Designing a minibinder against a Clan AA aspartic protease

The target is a Clan AA aspartic protease from an Armatimonadota bacterium.

Target sequence: MEGVVRKLQAVIGIPFSILGRPDIVIEFVVDTGFSGELLLPKEAVEILGLPYQIDVMSTLADGVSRRVALHKATISWNGELLDVGVLATGNRPLLGTALLADHRLEIEFDEDSIVHVY

Starting binder sequence: KKKKTVEVKFRLDAGGMTEEEVEKKAKEAFEEYLKKLEEEEEEEEDEEELERLYEAFIEFALLARRAAKKQGSDGQIEMRLKDNSIYLRFLQ

All structures and changes in binding described here are computed predictions, and none has been measured.

1. The first candidate, L63M+K70E, ranks worse than the starting design. In the binder's second helix, Leu63 only grazes the target's Arg21 and Ile47, while methionine settles against Ile47. Further along, Lys70 gives up its salt bridge to the target's Glu46, and its replacement puts one negative charge beside another. That repulsion is the likelier culprit, although the two replacements are not tested separately.

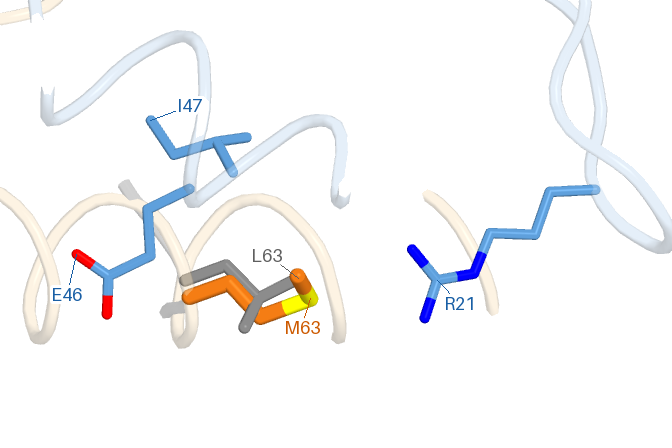
The L63M replacement near Arg21, Glu46 and Ile47, with the old side chain in gray, the new one in orange and the target's residues in blue. These views use one predicted model apiece and draw its polar contacts as dashes; the text goes by what most predictions agree on, which may be fewer bonds.

2. Y87V is predicted to improve binding. Position 87 lies in the binder's third strand, which pairs with a target strand through backbone hydrogen bonds. Tyrosine rests on the target's Val25, whereas valine contacts both Val25 and Glu27. Branched side chains such as valine suit strands, which may add to the benefit. This candidate becomes the parent sequence, the design on which further replacements are made and against which they are judged.

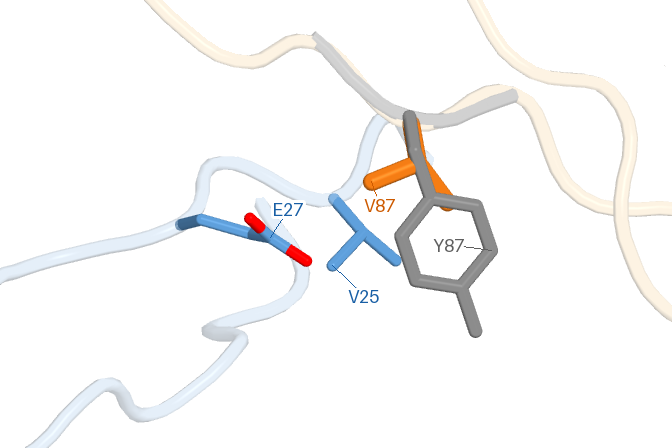
Y87V beside the target's Val25 and Glu27.

3. With Q71F, the design ranks worse. The binder's Gln71, late in the second helix, lies against the target's Lys42 and Glu43 and hydrogen-bonds to Glu46. Phenylalanine touches the same residues but cannot make that bond. We can infer that a purely nonpolar ring is a poor match for this charged patch, and we keep glutamine.

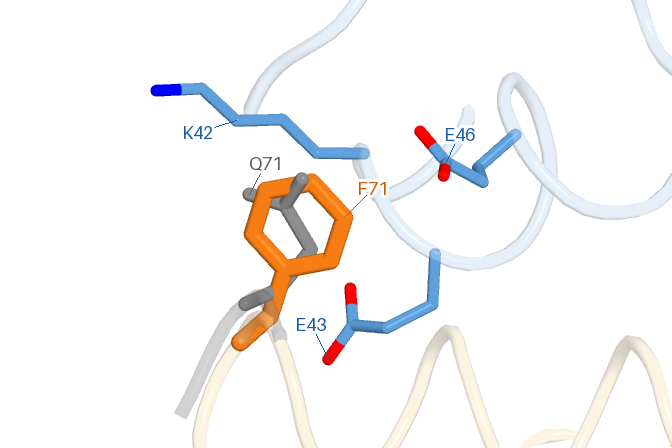
Q71F with the target's Lys42, Glu43 and Glu46.

4. K70Y ranks far worse than the parent sequence. The binder's lysine both lies along the target's Glu46 and pairs with its charge, while tyrosine finds no lasting contact. Elsewhere, the binder's Phe60, Gln71 and Phe90 lose touch with the target's Ile18, Lys42 and Glu43, respectively. These wider losses may explain the size of the drop.

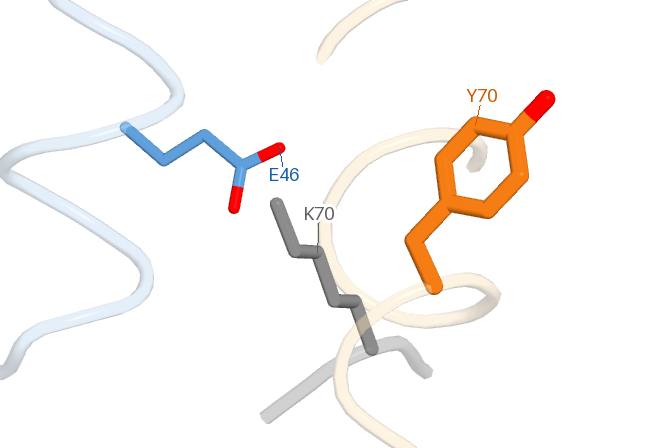
K70Y and the target's Glu46.

5. The next candidate, A68L, ranks better. Ala68, in the binder's second helix, scarcely reaches the target's Glu43, but leucine is long enough to pack against it. Even a glutamate has a short hydrocarbon stretch that a nonpolar neighbor can cover, and this extra contact plausibly supplies the gain. Leu68 joins Val87 in the parent sequence.

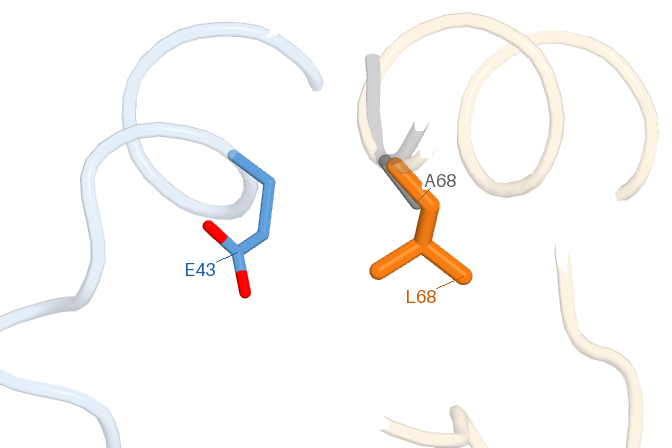
A68L next to the target's Glu43.

6. K70V+Q71H is predicted to impair binding. At binder position 71, histidine preserves glutamine's contacts with the target's Lys42 and Glu43, along with the hydrogen bond to Glu46. Valine at 70 is short and uncharged, so it hardly reaches Glu46 and the salt bridge disappears. Suspicion falls on the valine, though this pair alone cannot settle the matter.

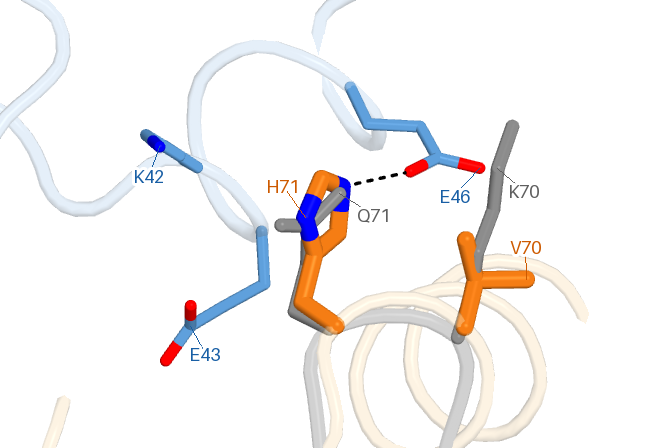
Q71H, from K70V+Q71H, with the target's Lys42, Glu43 and Glu46.

7. F60L leaves the ranking about where it was. From the binder's second helix, Phe60 reaches the target's Ile18, Arg21, Ile24 and Ile47. The smaller leucine retains only Ile24 and Ile47, and the salt bridge from the binder's Glu59 to Arg21 also goes. Perhaps covering those two isoleucines is the main job of this position. With nothing gained, phenylalanine stays.

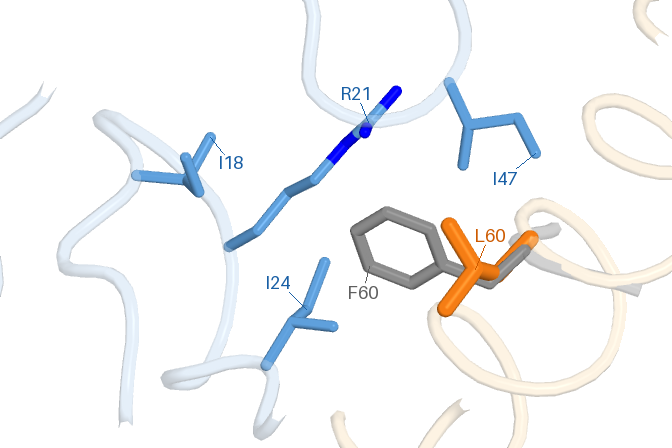
F60L among the target's Ile18, Arg21, Ile24 and Ile47.

8. For E59L, the ranking is essentially unchanged. Leucine cannot reproduce the salt bridge between the binder's Glu59 and the target's Arg21, and it merely brushes Pro22. The binder's neighboring Phe60 trades Ile18 and Arg21 for Pro22. This salt bridge to the target's loop therefore seems dispensable, but the parent sequence retains it.

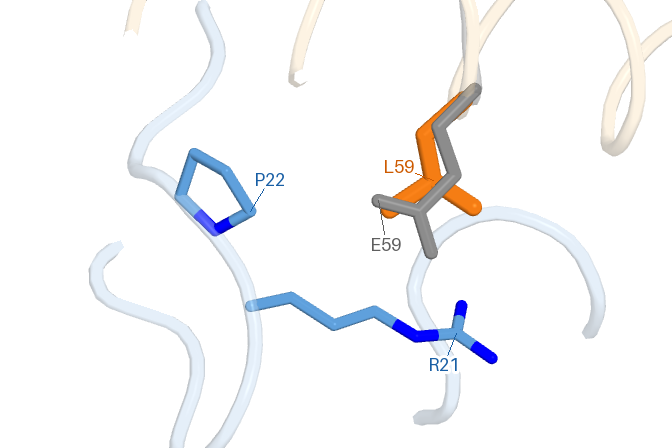
E59L near the target's Arg21 and Pro22.

9. Q71H on its own ranks about level with the parent sequence. Like glutamine, the binder's histidine lies against the target's Lys42 and Glu43 and hydrogen-bonds to Glu46, so it appears to be a fair substitute. We do not carry it forward, but it does point to K70V as the source of the loss in candidate 6.

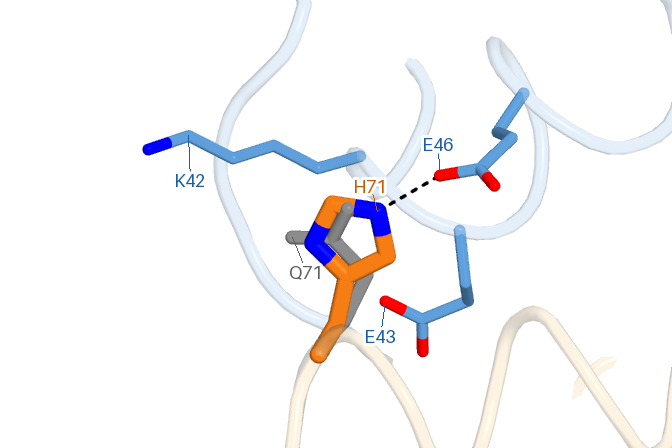
Q71H alongside the target's Lys42, Glu43 and Glu46.

10. Binding is predicted to suffer with K70M. Methionine resembles lysine in shape and still packs on the target's Glu46, but it has no charge with which to form a salt bridge. This is our cleanest comparison at binder position 70, and it suggests that the positive charge matters beyond simple contact. Lysine stays.

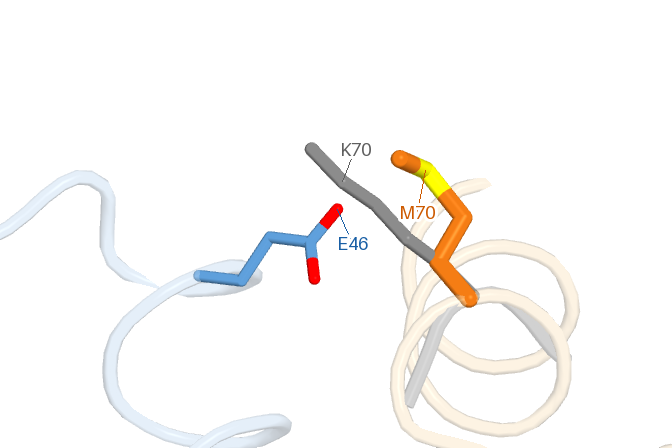
K70M beside the target's Glu46.

11. A67W ranks far worse. The binder's Ala67 sits snugly against Glu43, Glu46 and Ile47 on the target's helix. With tryptophan the binder shifts its pose, and the new ring meets Pro41 and Ala44 instead. The binder's Arg52 and Leu53 pick up Pro22, but Leu68 loses Glu43, and Phe60 exchanges Ile18 and Arg21 for Leu48. There is probably no room for a large side chain where the helices meet.

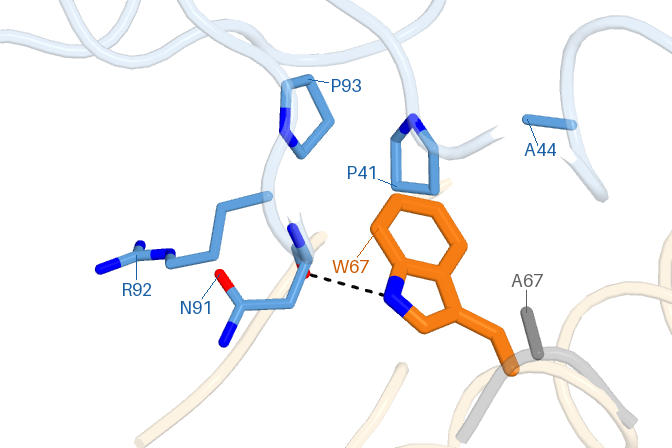
A67W, with the old binder laid onto the new pose, and the target's Pro41, Ala44, Asn91, Arg92 and Pro93.

12. Q71W+V87M makes no appreciable difference to the ranking. Tryptophan at binder position 71 keeps the contacts with the target's Lys42 and Glu43, and its ring NH can hydrogen-bond to Glu46, which phenylalanine could not do. Methionine at 87 holds Val25 but loses Glu27, and the binder's Arg80 loses its salt bridge to Glu27 too. The effects could be small or could offset each other, and neither replacement is kept.

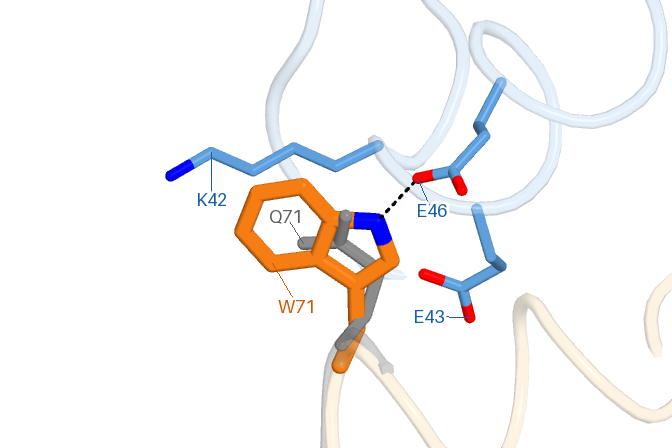
Q71W, from Q71W+V87M, with the target's Lys42, Glu43 and Glu46.

13. Q71D is predicted to impair binding. The binder's aspartate makes a hydrogen bond to the backbone of the target's Glu43, but it gives up glutamine's packing and its bond to Glu46. It also brings negative charge close to both glutamates. Polarity alone is apparently insufficient here, since the tolerated side chains can all donate a hydrogen bond to Glu46.

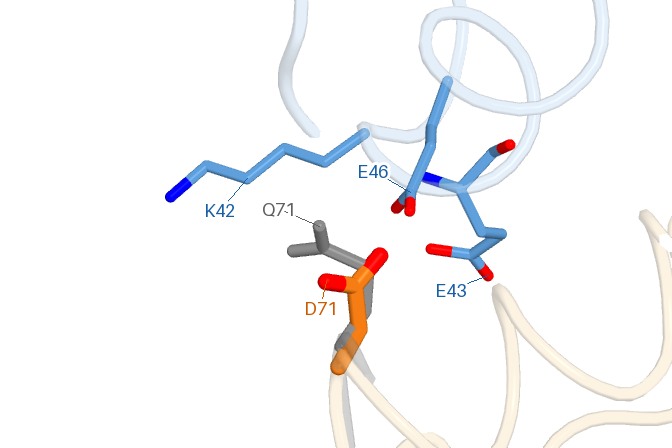
Q71D near the target's Lys42, Glu43 and Glu46.

14. A56T+L63K ranks better than the parent sequence. In the binder's second helix, Ala56 touches the target's Pro22, and threonine extends that contact to Arg21. Lys63 replaces a barely engaged leucine and places a positive charge near Arg21, which would ordinarily be unfavorable, while the binder's Phe60 loses Ile18. The threonine's packing may help, but the contacts do not fully explain the result, and neither replacement can take the credit alone. Both enter the parent sequence.

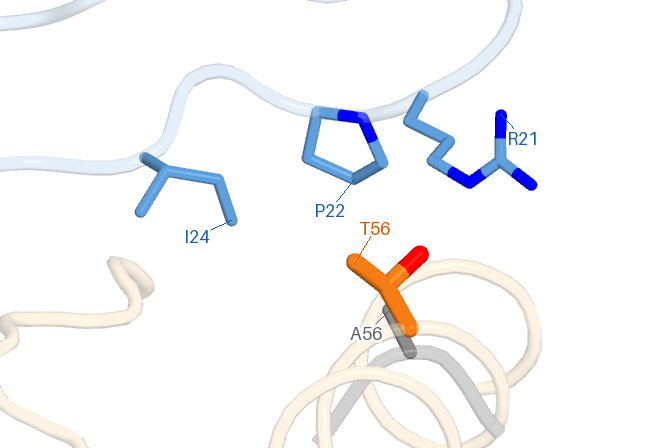
A56T, from A56T+L63K, with the target's Arg21, Pro22 and Ile24.

15. With S73V, the ranking gets worse. Ser73, in the loop after the binder's second helix, hydrogen-bonds to the target's Glu43. Valine touches that glutamate but has no hydroxyl to offer it, and the binder's Gln71 also comes away from Lys42. The hydrogen bond seems to be worth more than the nonpolar contact, so serine remains.

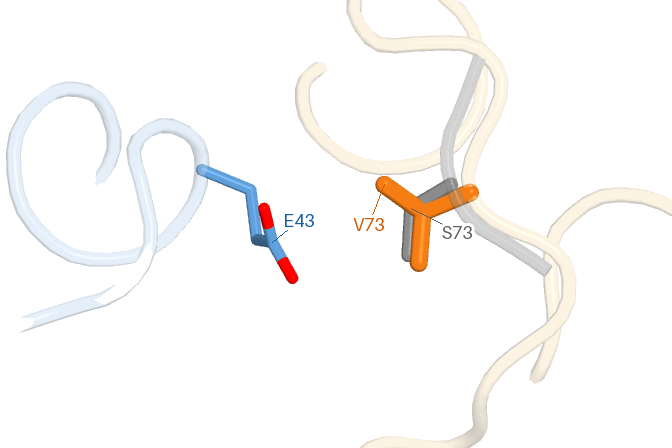
S73V beside the target's Glu43.

16. R89Q+F90A ranks far worse, and no reliable binding pose is predicted. In the parent sequence, Arg89 on the third strand forms a salt bridge with the target's Glu27, despite lying near the like-charged Arg6. The binder's Phe90 nestles among the target's Ile26, Glu43, Ala44, Ile47 and Pro93. Removing both a charge pair and a large hydrophobic side chain plausibly costs the strand its anchorage, although we cannot apportion the damage.

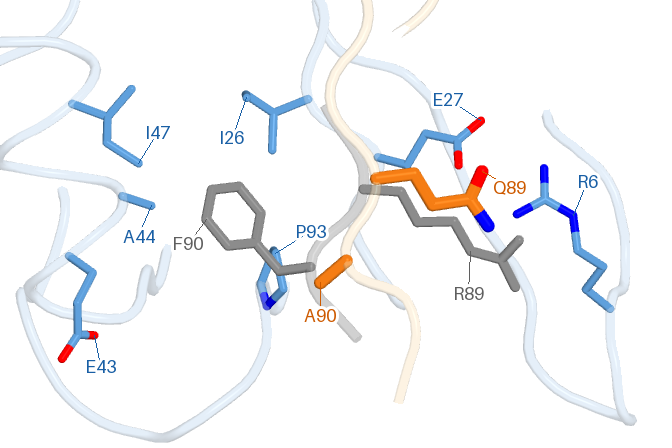
F90A and R89Q with the target's Arg6, Ile26, Glu27, Glu43, Ala44, Ile47 and Pro93.

17. R52E+A64S ranks much the same as the parent sequence. In the binder's second helix, Arg52 only skims the target's Gly20, Arg21 and Pro22, and glutamate packs on Pro22 without forming a salt bridge to Arg21. At binder position 64, alanine and serine alike make only glancing contact with Ile47. These look like marginal interactions, and neither replacement is adopted.

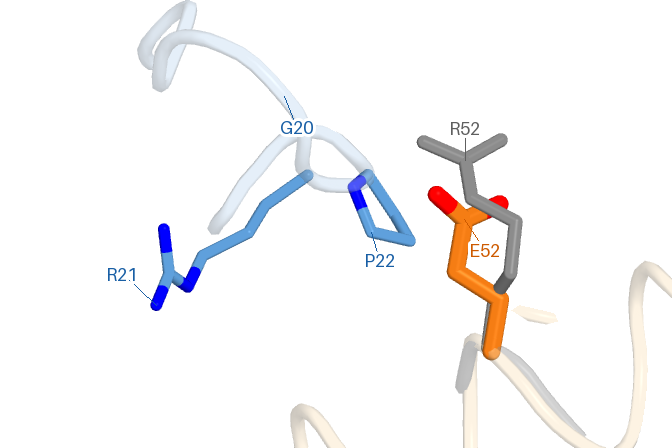
R52E, from R52E+A64S, near the target's Gly20, Arg21 and Pro22.

The best design overall is candidate 14, which carries A56T+L63K+A68L+Y87V. It ranks far better than the starting design, and its interface is predicted with confidence.

Final binder sequence: KKKKTVEVKFRLDAGGMTEEEVEKKAKEAFEEYLKKLEEEEEEEEDEEELERLYETFIEFALKARRALKKQGSDGQIEMRLKDNSIVLRFLQ

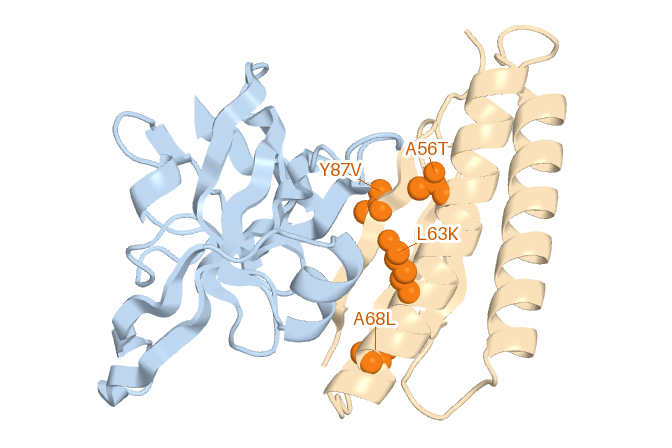
The final complex, with the target in pale blue, the binder in pale orange and the side chains that differ from the start as orange spheres.

So what does this target want? The predictions favor a binder strand whose Ile86 and Leu88 pair through the backbone with the target's Val25 and Glu27, with a compact valine at 87. They favor keeping Arg89 and Phe90 together, the first to meet Glu27 and the second to fill the space between the target's strand and helix. Binder position 60 suits a hydrophobic side chain, phenylalanine or leucine, over the target's Ile24 and Ile47.

Facing the target's acidic helix, the predictions favor a small residue at binder position 67, leucine at 68 against Glu43, lysine at 70 to pair with Glu46, a neutral hydrogen-bond donor at 71, and serine at 73 to bond with Glu43. Near the target's Arg21 and Pro22 there is more freedom, with Thr56 and Lys63 favored as a pair. The changes to avoid are bulk at 67, loss of the positive charge at 70, negative charge near Glu43 and Glu46, purely nonpolar side chains at 71 or 73, and stripping away Arg89 and Phe90 together.